Target, a putative DNA-binding protein from Shewanella: MKITQVSATLMAALFSLSVYAGEVSSQSKAPHKKVNINQVQQLNVNINTSSIEQLVLLKGIGESKAKAIVEYRESNGKFMAIGDLSKVKGIGAKLVDKNRLFLSL

Starting nanobody, numbered sequentially along the chain: ELQLVESGGGLVQAGGSLTVSCAASGFTISSYMMHWSRQAPGKERELVATIDDDGSIFYADTVKGRFTISRDNAKNTLYLQMNSLKPEDTAMYYCARVGYDEPLLLYWGQGTQVTVSG

The two are predicted to dock like this:
């Protein structure tokens, strides 16, 4: 019976952003298990700027491959596409595809 | 429910040793990449060490040769053995799990304080 209070939040100035609906709806996107942790952080790894310490968090990317990524971009310039990561020695297209959702330029 | 609880921090003299522990519940630590990170006052959080589900280990250069990450799967507990401690190692130490859910998520515990007096 409190729908009138919620309707008053028609923030027309924010209408072009789905932030309001995403903001409230995302709270209902609950995980199957209740999380009791001090913080949760999303990671998005930029292949042109990320450090070795960030790169080793990727699936199948250890110290050797992380160093190879950094050496490649220092020697050959910035990656221009996510798929160009497969030009790094030891990194094939399948490994890139496994991580594609976590990668950015 | 998923929980990470760090313990074992304290005050230790430079050159000394300390082991911190992370008790995990709600998931099996051997199925995930686990790591230790640390944050000193006024500094950004930095990675210390990782142990992947296949047992592969990474150490940050600042701790290589002095720190050892390990896990006890029967106790579902992650460890960080810290030797030859320096005042620069003073920080809040955090246990974390890397989730490969979409998007990539880091789950952190509350931390345990390590203070190295020199």
């Amino acid at each position: 019976m409190k729908i009138t209070q919620v309707s008053a939040t028609l923030m027309a100035a924010l209408f072009s952003l789905s932030v309001y609906a995403g903001e409230v709806s995302s709270q209902s996107k609950a995980p199957h298990k209740k999380v009791n942790i001090n913080q949760v952080q999303q990671l998005n790894v930029n292949i042109n700027t990320s450090s070795i310490e960030q790169l080793v968090l990727l699936k199948g990317i250890g110290e050797s491959k992380a160093k190879a990524i950094v050496e490649y971009r220092e020697s050959n310039g910035k990656f221009m596409a996510i798929g160009d990561l497969s030009k790094v020695k030891g990194i094939g297209a399948k490994l890139v595809d496994k991580n594609r959702l976590f990668l950015s330029l | 429910e998923l929980q990470l609880v760090e313990s074992g921090g304290g005050l230790v003299q430079a050159g000394g040793s300390l082991t911190v522990s992370c008790a995990a519940s709600g998931f099996t630590i051997s199925s995930y990449m686990m790591h230790w990170s640390r944050q000193a006052p006024g500094k950004e959080r930095e990675l210390v060490a990782t142990i992947d589900d296949d047992g592969s280990i990474f150490y940050a250069d600042t701790v290589k040769g002095r720190f050892t990450i390990s896990r006890d799967n029967a106790k579902n507990t992650l460890y960080l053995q810290m030797n030859s401690l320096k005042p620069e190692d003073t920080a809040m130490y955090y246990c974390a799990r890397v989730g490969y859910d979409e998007p990539l998520l880091l789950y952190w515990g509350q931390g345990t304080q390590v203070t190295v007096s020199g």

All structures and effects described here come from a model's predictions of the interface and are not measured.

## Design 1

Q: In the binder's CDR3, Tyr100 hydrogen-bonds to the backbone of target Leu57 and rests against Lys59 and Phe102. What does Y100L do?

A: It is predicted to impair binding, and the starting nanobody remains the working design. The model cannot place the variant reliably. Losing both the ring and the hydroxyl is a plausible cause.

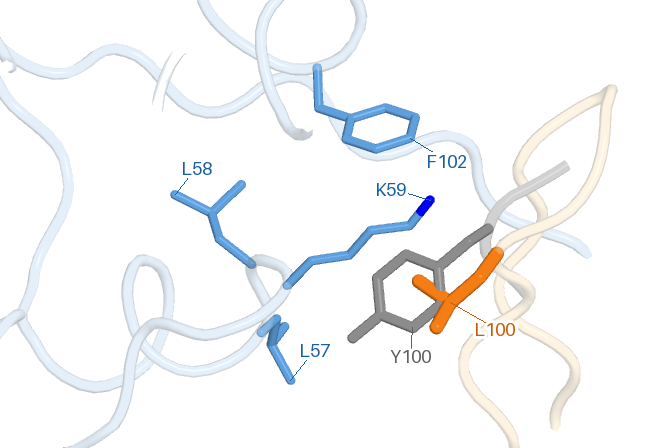
Y100L, with the old side chain gray, the new one orange, and target Leu57, Lys59 and Phe102 blue. Here and below, any dashes link polar atoms that lie close in one sampled model; a bond that most other predictions lack is treated as absent in the text.

## Design 2

Q: CDR2's Phe58 covers target Ile52, Glu53, Val56 and Glu63. CDR3's Leu106 touches target Gln41 and Leu43, pairing backbones with Gln41. What if F58M and L106F accompany Y100K?

A: The combination scores below the working design. No trustworthy pose emerges. Removing two aromatic rings may cost packing, but no single mutation can be blamed.

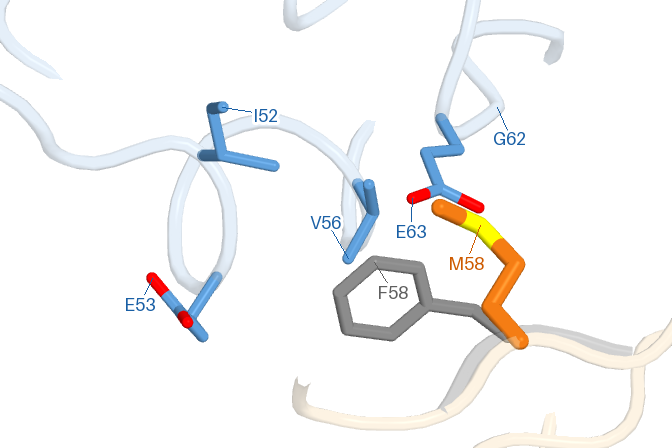
F58M beside target Ile52, Glu53, Val56 and Glu63.

## Design 3

Q: CDR2's Thr50 grazes target Leu57, and CDR3's Pro103 brushes target Gln42 and Phe102. How do T50F and P103T fare with L106Y, next to target Gln41?

A: This design is less likely to bind, by the model. Its placement is uncertain, though the two added rings might crowd the interface.

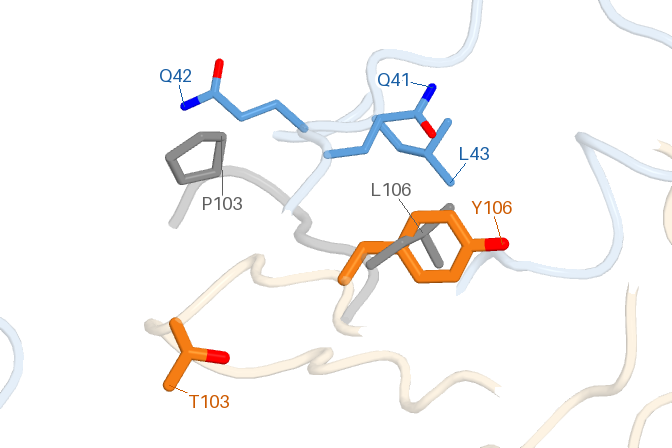
L106Y and P103T along target Gln41, Gln42 and Leu43.

## Design 4

Q: Leu104 in CDR3 lies against target Leu43 and Phe102. What follows from L104M?

A: It is predicted to be tolerated, scoring about the same, and is not kept. In a shifted pose, Met104 adds a backbone hydrogen bond with target Leu43 and reaches Leu57, while binder Gln3 meets target Lys34. These extra contacts bring no clear gain.

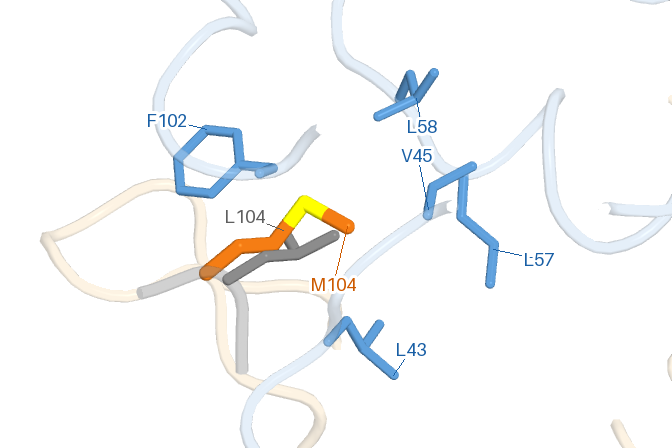
L104M among target Leu43, Leu57 and Phe102.

## Design 5

Q: Binder Tyr100 offers a hydrogen bond to target Leu57 and a ring to Lys59 and Phe102. What is the effect of Y100Q?

A: The mutation is predicted to diminish binding and yields no dependable pose. Glutamine can also donate hydrogen bonds, so tyrosine's reach and flat surface probably matter.

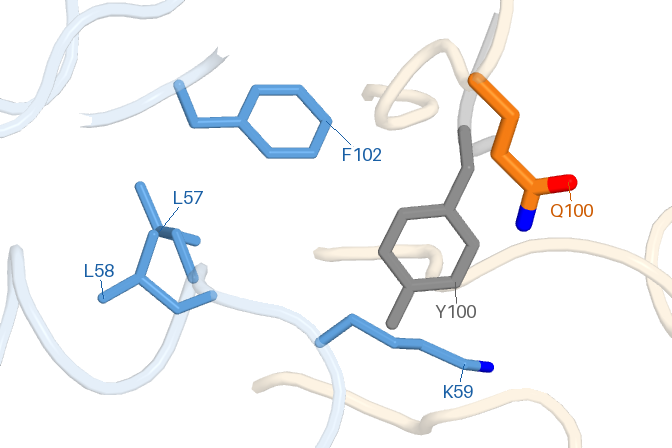
Y100Q near target Leu57, Lys59 and Phe102.

## Design 6

Q: Val98 in CDR3 only skims target Leu57. How does V98T compare?

A: It scores level with the working design, which keeps valine. Threonine lightly touches target Leu43 and Leu57, and such marginal contact may explain why a polar group of similar size matters little.

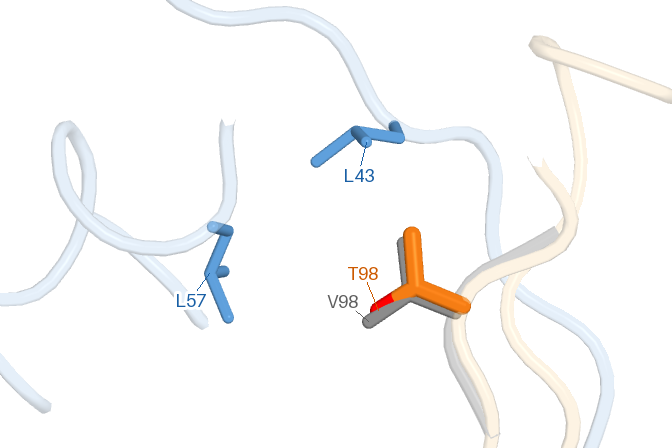
V98T beside target Leu43 and Leu57.

## Design 7

Q: In CDR3, Asp101 grazes target Phe102, Leu104 contacts target Leu43 and Phe102, and Leu106 contacts target Gln41 and Leu43. What do D101G, L104M and L106I do together?

A: They are predicted to improve binding and enter the working design. Met104 again bonds to the backbone of target Leu43 and reaches Leu57. Ile106 keeps the backbone bond to target Gln41 but stops packing against it, while binder Trp108 gains a hydrogen bond there. Gly101 still grazes target Phe102. Since L104M alone is neutral, the gain seems to need at least one other mutation, perhaps to settle the loop.

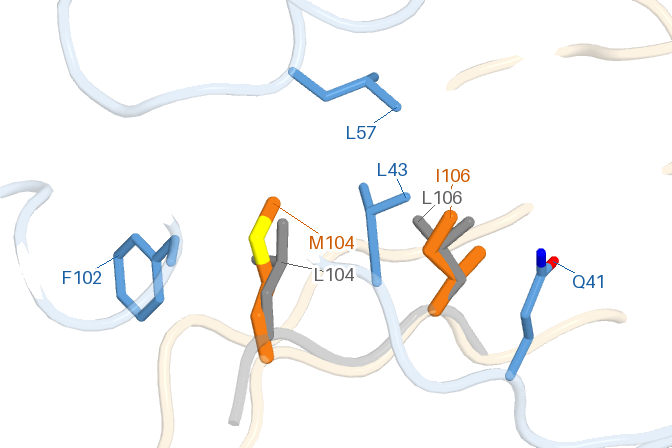
L104M and L106I with target Gln41, Leu43, Leu57 and Phe102.

## Design 8

Q: Binder Met104 now nestles among target Leu43, Leu57 and Phe102. What happens with M104I?

A: The change is predicted to be damaging, and the model settles on no clear pose. Isoleucine branches near the backbone and may fit less easily than flexible methionine.

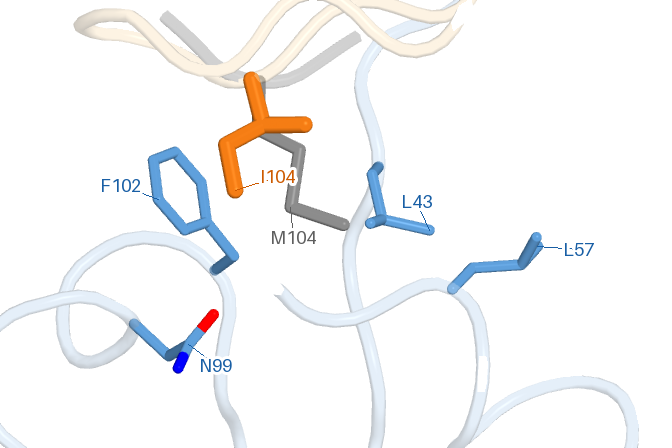
M104I among target Leu43, Leu57 and Phe102.

## Design 9

Q: F58Y adds a hydroxyl to the binder ring facing target Ile52, Glu53, Val56 and Glu63. M104L and I106L restore the leucines beside target Leu43. What results?

A: The design scores below the working design and cannot be positioned with confidence. The reversions may undo the earlier gain, or the hydroxyl may fit poorly.

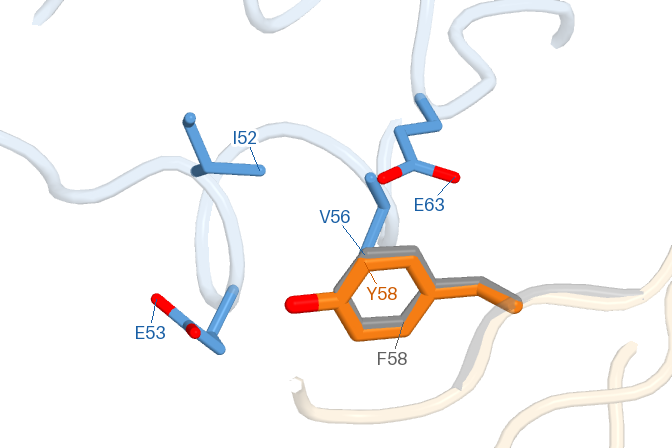
F58Y facing target Ile52, Glu53, Val56 and Glu63.

## Design 10

Q: In the working design, Pro103 leans on target Gln42. What does P103K bring?

A: It is predicted to boost binding and is carried forward. Lys103 still contacts target Gln42, the pose shifts, and binder Glu102 leaves target Leu101. The contacts do not explain the gain, although a freer backbone or the positive charge could contribute.

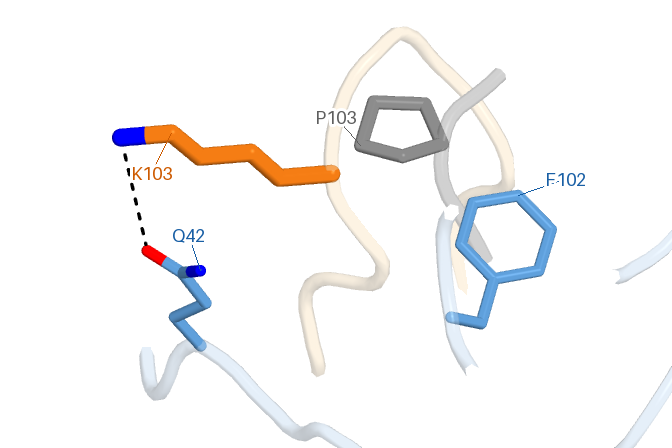
P103K near target Gln42 and Phe102.

## Design 11

Q: Tyr107 in CDR3 sits against target Val40. How does Y107N fare?

A: Predicted to be advantageous, it joins the working design. The pose moves, and Asn107 only brushes target Gln39 and Val40. A smaller side chain may let the neighboring backbones pair more comfortably.

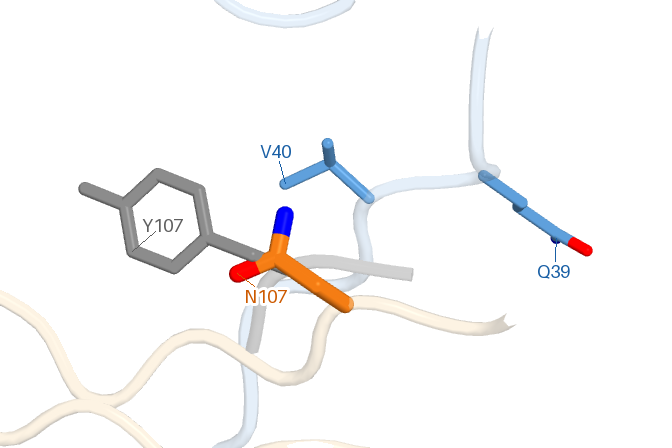
Y107N beside target Gln39 and Val40.

## Design 12

Q: Binder Tyr100 now contacts target Leu57, Leu58, Lys59 and Phe102, and retains its hydrogen bond. What about Y100R?

A: It scores far below the working design. Arg100 touches only target Lys59, losing the bond to Leu57, and binder Leu2 loses a backbone hydrogen bond to target Asn38. A positive charge probably suits this largely nonpolar patch beside a lysine poorly.

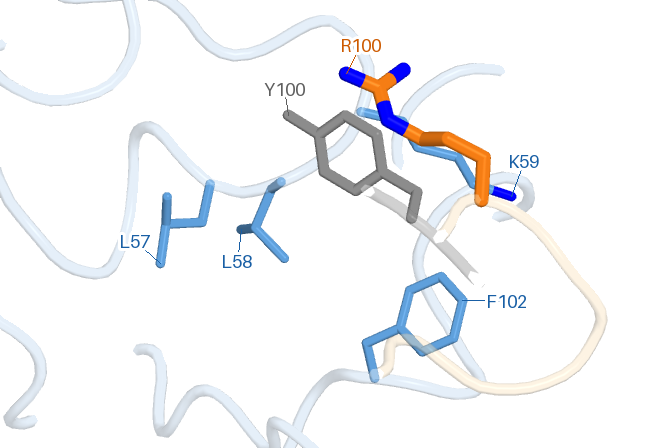
Y100R with target Leu57, Leu58, Lys59 and Phe102.

## Design 13

Q: Binder Thr50 makes glancing contact with target Val56 and Leu57. What does T50E change?

A: It is predicted to impair binding severely. There is no reliable pose to inspect, but burying a carboxylate near these hydrophobic residues would likely be costly.

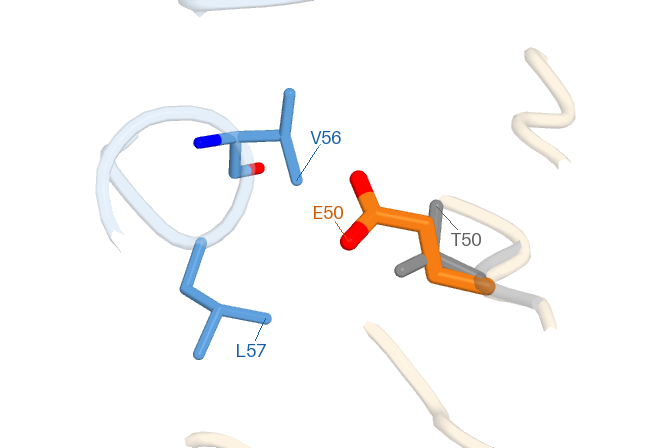
T50E near target Val56 and Leu57.

## Design 14

Q: His35 in CDR1 rests on target Leu57. How does H35W compare?

A: The variant is less likely to bind, by the model. Trp35 still meets target Leu57, but the pose shifts: binder Met33 and Leu47 lose target Leu57 and Glu53, respectively. Binder Leu2 trades target Asn38 for Asn36, and binder Asp52 bonds to the backbone of target Gly60. The bulkier ring may push the binder out of its seat.

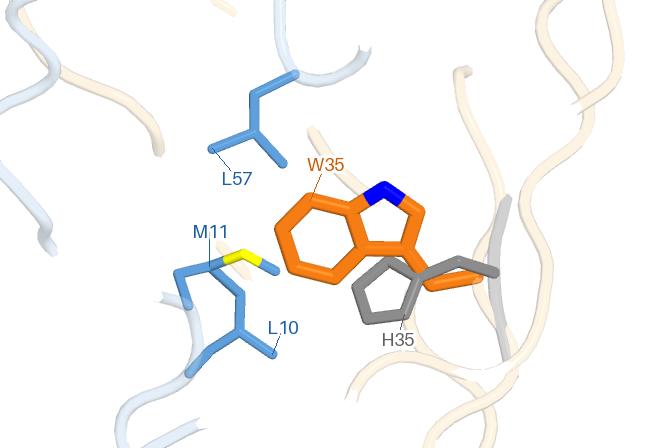
H35W with target Leu10, Met11 and Leu57.

## Design 15

Q: Binder Lys103 contacts target Gln42, Ile106 engages target Gln41 and Leu43, and Asn107 skims target Gln39 and Val40. What comes of K103S, I106Y and N107T?

A: Together they are predicted to be highly damaging, leaving the pose unresolved. Tyrosine may be too large at 106, consistent with Designs 2 and 3, though none tests a ring there alone.

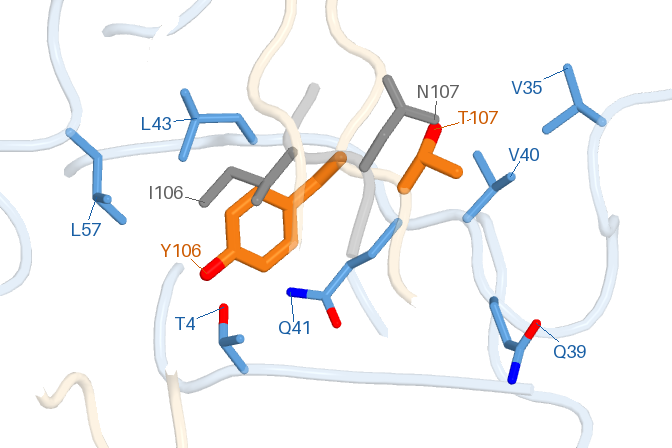
I106Y and N107T near target Gln39, Val40, Gln41 and Leu43.

## Design 16

Q: CDR1's Met33 touches target Leu57, whose backbone bonds to binder Tyr100. CDR3's Leu105 lies over target Val40 and Gln42. What do M33F, Y100F and L105F do?

A: They are predicted to diminish binding sharply, with no convincing placement. Phe100 lacks the hydrogen-bonding hydroxyl, but added bulk at 33 or 105 could also be responsible.

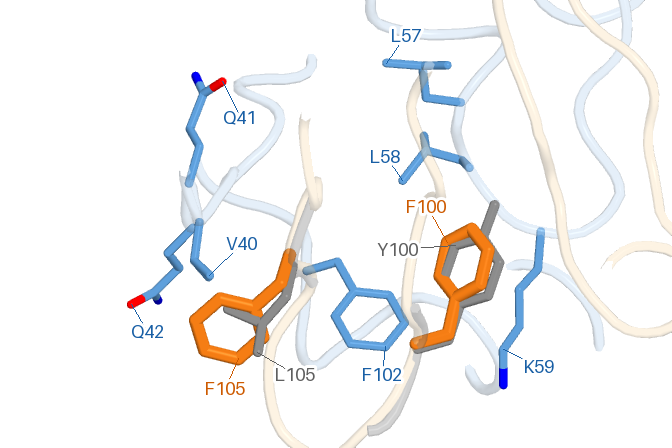
Y100F and L105F with target Val40, Gln42, Leu57 and Phe102.

## Design 17

Q: Binder Lys103 lies against target Gln42. What happens when K103E reverses its charge?

A: The result scores far below the working design. In the altered pose, Glu103 hardly reaches target Gln42. Binder Tyr100 and Met104 lose packing with target Leu57, and Met104 also with Leu58, although binder Ile106 gains packing with target Gln41. A negative charge here may unsettle the loop.

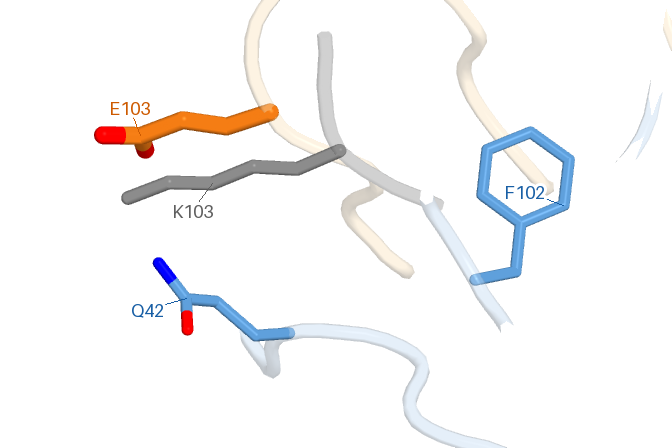
K103E near target Gln42 and Phe102.

## What this target wants

The best design overall is Design 11, which carries D101G, P103K, L104M, L106I and Y107N: ELQLVESGGGLVQAGGSLTVSCAASGFTISSYMMHWSRQAPGKERELVATIDDDGSIFYADTVKGRFTISRDNAKNTLYLQMNSLKPEDTAMYYCARVGYGEKMLINWGQGTQVTVSG

It scores far above the starting nanobody, and its predicted interface is moderately confident.

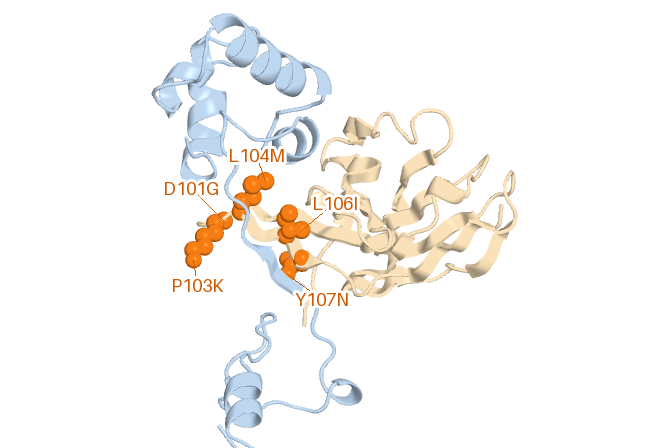
The final complex, with the target pale blue, the binder pale orange and its mutated side chains as orange spheres.

The predictions favor a binder that pairs backbones with the target's Gln39 to Leu43 stretch, through Met104, Ile106 and Trp108, and covers the hydrophobic patch around target Leu57 and Phe102. Tyrosine, offering both a ring and a hydroxyl, is preferred at binder position 100. The model also favors lysine at 103, the small polar asparagine at 107, and flexible Met104 with aliphatic Ile106 and Gly101 as a set.

Elsewhere, the favored design keeps Met33 and His35 on target Leu57, Phe58 on the target's helices, and a salt bridge from Lys64 to target Glu63, although most of these are not tested alone.

The predictions argue against replacing binder Tyr100, and against glutamate at 50 or 103, isoleucine at 104 and tryptophan at 35. Aromatic rings at 106 also look unfavorable, on evidence from combined mutations only.